The starting design is a nanobody of 118 residues directed at the addiction module toxin RelE, and it has no dependable placement on that target. Every structure and binding effect here is a model's prediction, and none has been measured.

Target sequence: MELESTPVFDKDVKRLDRSERKLLQELLEKIQQQPEAGKPMEHHANVFSKRTEHRRVVYQVKQQEGKILLLLYKNRDEAYEELRKMKL

Starting nanobody: QVQLVEYGGGSVQAGGYLRLSCVASGSNSSKYDMGWYRQAPGKERELVASITSHGETDYADSVKGRFTISRDNAKNTVYLQMNSLKPEDTAVYYCAAWSPVRLFDEYWGQGTQVTVSS

Residues are numbered sequentially along each chain, not by an antibody scheme. Substitutions are always in the nanobody, and each mutant is made from the best design so far and compared with it.

Q: Could D to S at position 33, with F to L at position 104, boost binding to the target?

A: Yes, it is predicted to boost binding. The nanobody now finds a pose, with its CDR3 residue L104 against target R21, K22 and Q25, whose long side chains offer carbon surface for a leucine. S33 in CDR1 makes no consistent contact, though neither substitution is tested alone. Both are carried forward.

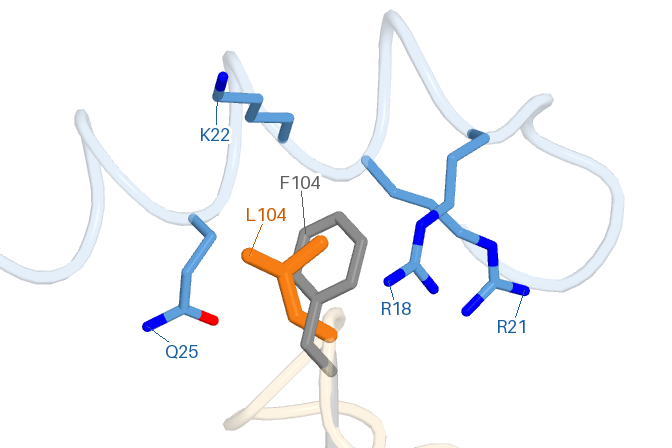
F to L at position 104 is shown with target R18, R21, K22 and Q25, with the old side chain gray, the new one orange and the target's residues blue. The close-ups each come from a single predicted structure, whose polar contacts are dashed; the text follows the consensus of the predictions, so the two can differ.

Q: With H to Y at position 54, R to N at position 102 and L to I at position 103, does the mutant retain, exceed or fall short of the binding of the best design so far?

A: It is predicted to exceed it by a wide margin. In CDR2, Y54 keeps the histidine's hydrogen bond to the backbone of target S5, but trades target P7 and D10 for the strand residues E4 and L69. In CDR3, I103 takes over the leucine's place on helical target V13, R21, L24 and L28, a largely hydrophobic patch, and also packs against Q25. Position 102 only grazes that glutamine, before and after.

The pose shifts too. Framework Y37 gains a hydrogen bond to target K14, while nanobody D58 loses its salt bridge to that lysine. The credit cannot be divided, and all three substitutions are kept.

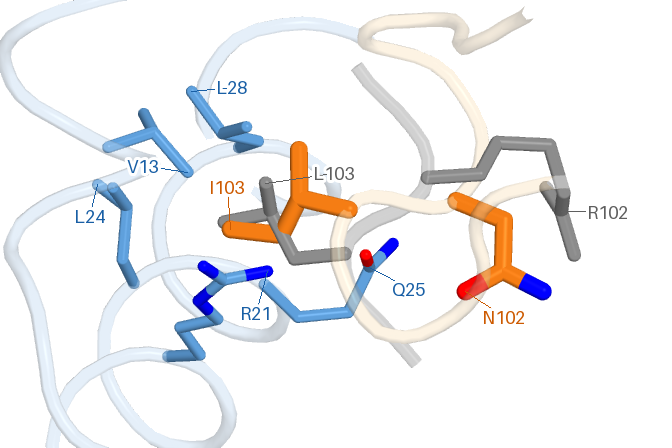
L to I at position 103 and R to N at position 102 are shown with target V13, R21, L24, Q25 and L28.

Q: Is it true that N to F at position 102, with I to R at position 103, would impair recognition of the target?

A: True, predicted recognition is severely impaired, and no reliable pose remains. N102 has little contact to lose, so the likelier cause is a charged arginine replacing I103 on the hydrophobic patch, close to the target's own R21.

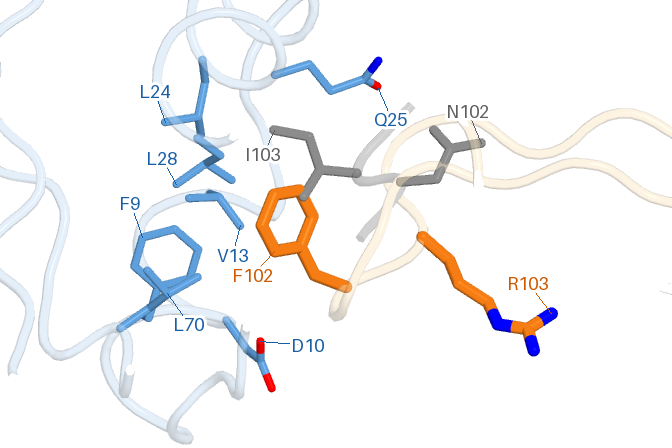
I to R at position 103 and N to F at position 102 are shown with target F9, V13, L24, Q25 and L28.

Q: Will T to Y at position 52, with E to Y at position 106, let the nanobody engage the target more strongly?

A: No, much less strongly in the model, which cannot place the mutant with confidence. Nanobody T52 rests on target P7, where a large ring may not fit. Nanobody E106 forms salt bridges with target K14 and R21, which a neutral tyrosine cannot replace.

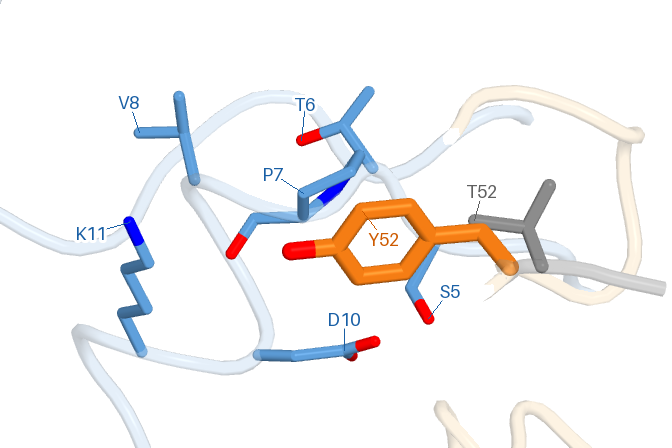
T to Y at position 52, laid onto the earlier design's pose, is shown with target S5, P7, D10 and K11.

Q: Could E to A at position 56, with W to I at position 98, raise affinity?

A: No, predicted affinity drops sharply. A56 lies on target P7 just as the glutamate does. W98, however, hydrogen-bonds to target D10 and packs against D10 and K14, whereas I98 only brushes target V13 and R21. Losing the broad ring and its NH donor plausibly explains the drop, and nanobody Y37 also loses its hydrogen bond to target K14.

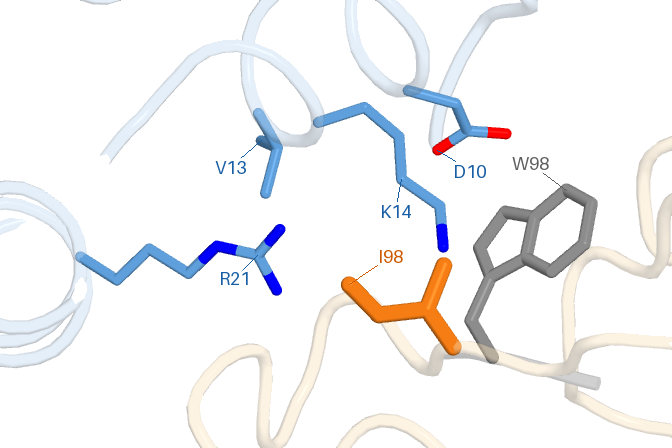
W to I at position 98 is shown with target D10, V13, K14 and R21.

Q: Does the mutant with K to Q at position 31 and P to R at position 100 match, surpass or trail the best design so far?

A: It trails far behind in predicted binding and has no settled pose. Glutamine cannot keep the salt bridge from nanobody K31 to target E2. Nanobody P100 lies along target L3, E4 and S5, and a long, flexible arginine may spoil both that fit and the shape of CDR3.

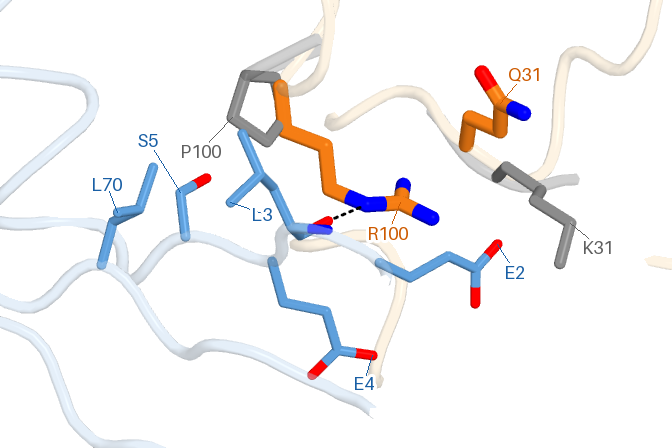
P to R at position 100 and K to Q at position 31 are shown with target E2, L3, E4, S5 and L70.

Q: Would N to Q at position 102, with I to L at position 103, impair recognition?

A: Yes, and badly, according to the prediction. Q102 still only grazes target Q25. L103 keeps target V13, L24 and L28 but loses R21 and its packing against Q25. The pose moves, separating nanobody Y37 from target K14 and nanobody K31 from target E2. Isoleucine's branch near the backbone may help seat the loop, although the lengthened side chain at 102 could also matter.

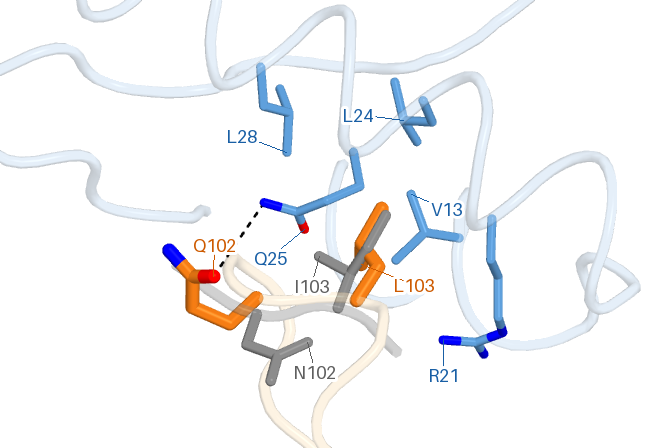
I to L at position 103 and N to Q at position 102 are shown with target V13, R21, L24, Q25 and L28.

Q: Will S to V at position 33, L to R at position 104 and E to Y at position 106 tighten the hold on the target?

A: No, the predicted hold is far weaker, and the pose becomes uncertain. S33 only skims target S5 and D10. The other substitutions add a positive charge and remove a negative one beside target K14, R18, R21 and K22, which probably makes CDR3 a poor match for this basic surface.

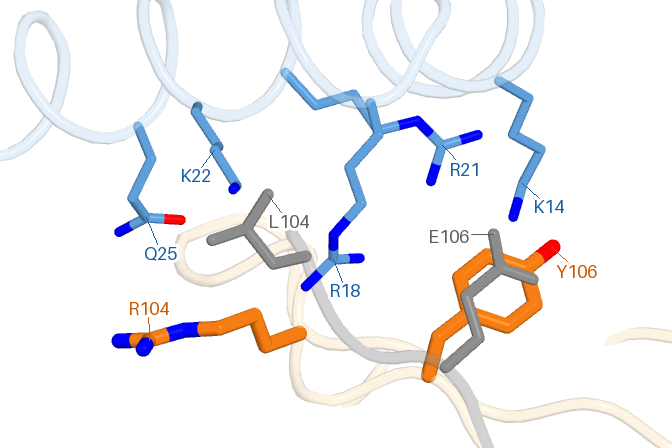
L to R at position 104 and E to Y at position 106, laid onto the earlier design's pose, are shown with target K14, R18, R21 and K22.

Q: Could W to R at position 98, with I to L at position 103, strengthen binding?

A: No, binding is expected to weaken greatly. R98 gives up the tryptophan's contacts with target D10 and K14 and sits near target R21, where like charges may repel. L103 no longer reaches target V13, and the shifted pose again takes nanobody Y37 off target K14.

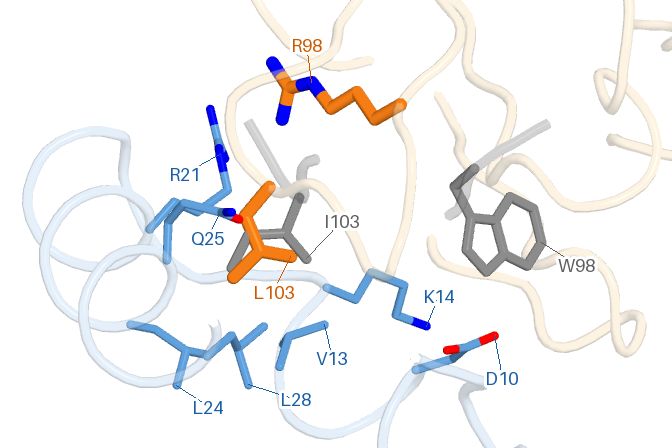
I to L at position 103 and W to R at position 98 are shown with target D10, V13, K14, R21 and L24.

Q: With K to T at position 31 and D to S at position 58, does binding hold, rise or fall?

A: It holds about level in the prediction, and the best design so far is unchanged. T31 loses the salt bridge to target E2, and S58 loses the one to target K11 while staying on P7. These ion pairs seem dispensable, perhaps because water competes for them. That makes position 100 the likelier culprit in the earlier mutant that changed both 31 and 100.

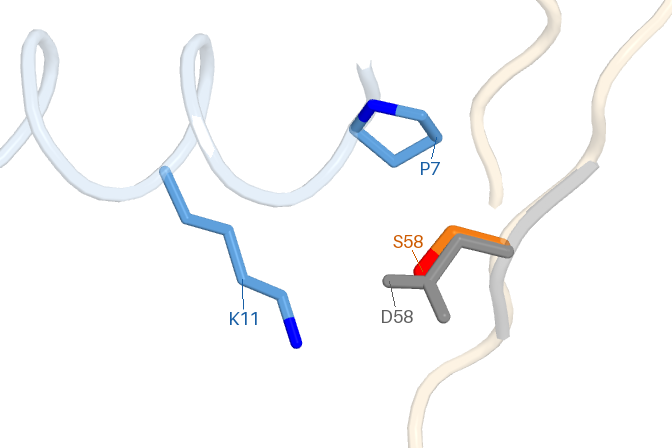
D to S at position 58 is shown with target P7 and K11.

Q: Is it true that E to A at position 56, with D to E at position 105, would impair recognition?

A: Not true; recognition is predicted to improve. A56 still rests on target P7, and position 105 has no lasting contact with either side chain. Nanobody Y54 gains packing on target S5, while I103 loses its backbone hydrogen bond to target R21. These small changes do not explain the gain. Both substitutions are carried forward, and the tolerance of A56 points to position 98 as the problem when 56 and 98 change together.

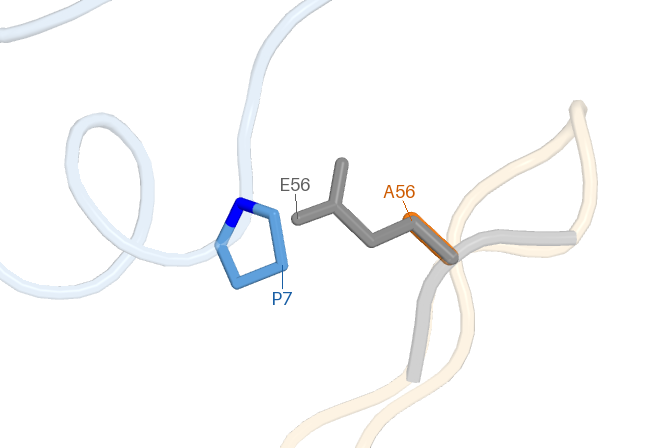
E to A at position 56 is shown with target P7.

Q: Will W to T at position 98, with I to L at position 103, make the nanobody bind more strongly?

A: No, far less strongly, as modelled. The short T98 makes no stable contact, abandoning target D10 and K14, and L103 misses target V13. As the pose shifts, nanobody Y54 slides from target E4 and L69 to T6 and P7. Each replacement for W98 loses its contact with target D10, which suggests the ring is an anchor.

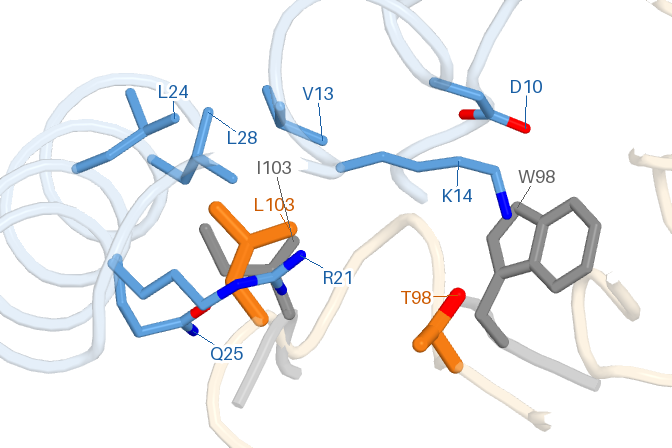
I to L at position 103 and W to T at position 98 are shown with target D10, V13, K14, R21 and L24.

Q: Could S to M at position 53, P to G at position 100 and I to T at position 103 boost binding?

A: No, they are predicted to reduce it greatly. M53 loses the serine's faint contact with target E4, and G100 gives up the proline's packing along target L3 to S5, probably loosening the loop. T103 adds hydrogen bonds to target R21 and Q25 but no longer covers L28. The new polar contacts apparently cannot make up for the lost packing.

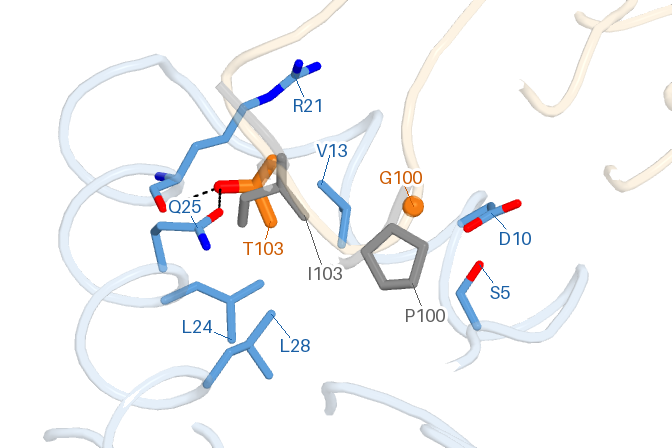
I to T at position 103 and P to G at position 100 are shown with target S5, D10, V13, R21, Q25 and L28.

Q: Does the mutant with Y to L at position 54 and D to P at position 58 equal, exceed or fall short of the best design so far?

A: It falls far short in predicted binding. L54 touches target E4 and K67 but loses L69 and the hydrogen bond to the S5 backbone. P58 stays on target P7 without the salt bridge to K11. Since serine is tolerated at 58, the missing tyrosine or a proline-induced distortion is a likelier cause than the lost charge.

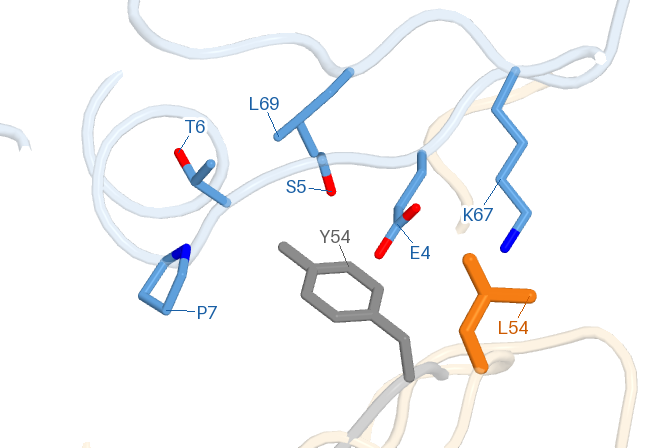
Y to L at position 54 is shown with target E4, S5, K67 and L69.

Q: Would Y to R at position 54, with I to F at position 103, harm recognition?

A: Yes, the predicted harm is large, and no trustworthy pose emerges. The mutant removes both the ring that lies on target E4, S5 and L69 and the isoleucine seated among target V13, L24 and L28. Phenylalanine is hydrophobic but may be too bulky there, though either substitution could be responsible.

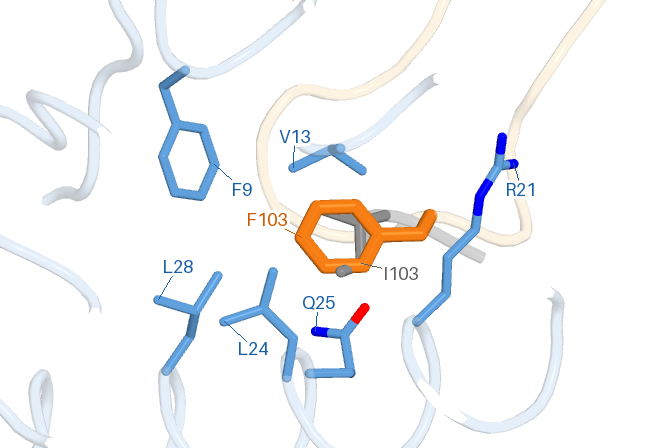
I to F at position 103 is shown with target F9, V13, R21, L24 and L28.

Q: Will T to K at position 52, T to G at position 57 and L to I at position 104 let the nanobody engage more strongly?

A: No, predicted engagement is much weaker. K52 leaves target P7 to gain hydrogen bonds with S5 and a salt bridge with D10, but nanobody Y54 loses its hold on target S5 and L69. G57 loses a slight touch on target P7, while I104 keeps the leucine's partners, target R21, K22 and Q25. The long lysine may be displacing the tyrosine, or the glycine may be loosening CDR2.

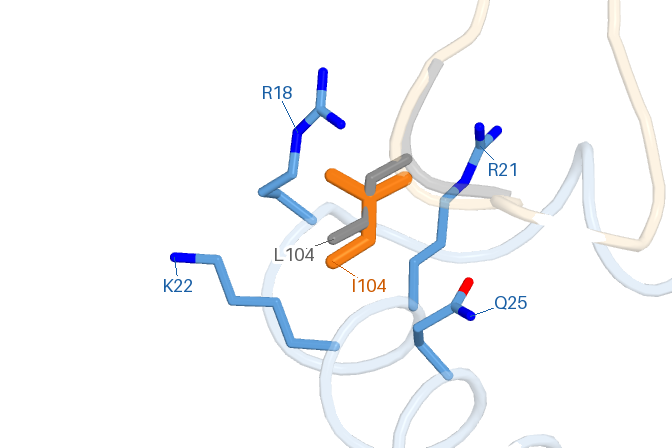
L to I at position 104 is shown with target R18, R21, K22 and Q25.

The best design overall carries S33, Y54, A56, N102, I103, L104 and E105. It has a confidently modelled interface and is predicted to bind far better than the start.

Final nanobody: QVQLVEYGGGSVQAGGYLRLSCVASGSNSSKYSMGWYRQAPGKERELVASITSYGATDYADSVKGRFTISRDNAKNTVYLQMNSLKPEDTAVYYCAAWSPVNILEEYWGQGTQVTVSS

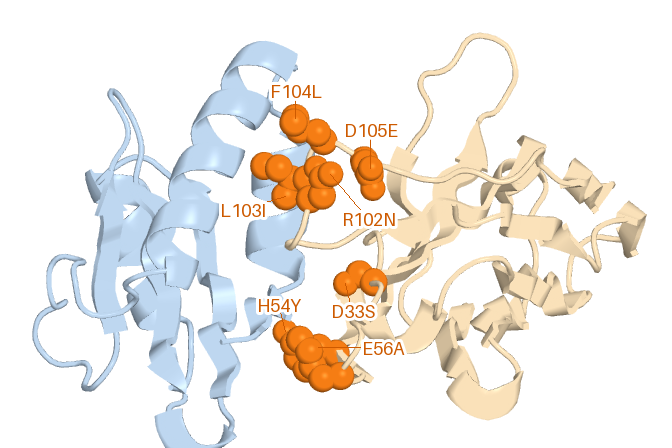
The whole final complex is shown with the target pale blue, the nanobody pale orange and the side chains that differ from the start as orange spheres.

Because substitutions always come in groups, the preferences at single positions are inferences. In CDR3, the predictions favor isoleucine at 103 on target V13, L24 and L28, leucine at 104 along target R21, K22 and Q25, and backbone hydrogen bonds from 101 and 103 to target Q25. They also favor tryptophan at 98 against target D10 and K14, proline at 100 on target L3 to S5, and an acid at 106 facing target K14 and R21.

In CDR2, they favor tyrosine at 54 on target E4, S5 and L69, with compact side chains at 52, 56 and 58 around target P7. Framework Y37 and L47 complete the interface against target K14 and K11. The charges at nanobody positions 31 and 58 appear optional.

The predictions disfavor positive charge at 98, 103 or 104 near the target's basic residues, large side chains at 52, and trading close packing for extra polar contacts. Even leucine at 103 appears only in poorer designs, so exact shape seems to matter as well as hydrophobicity.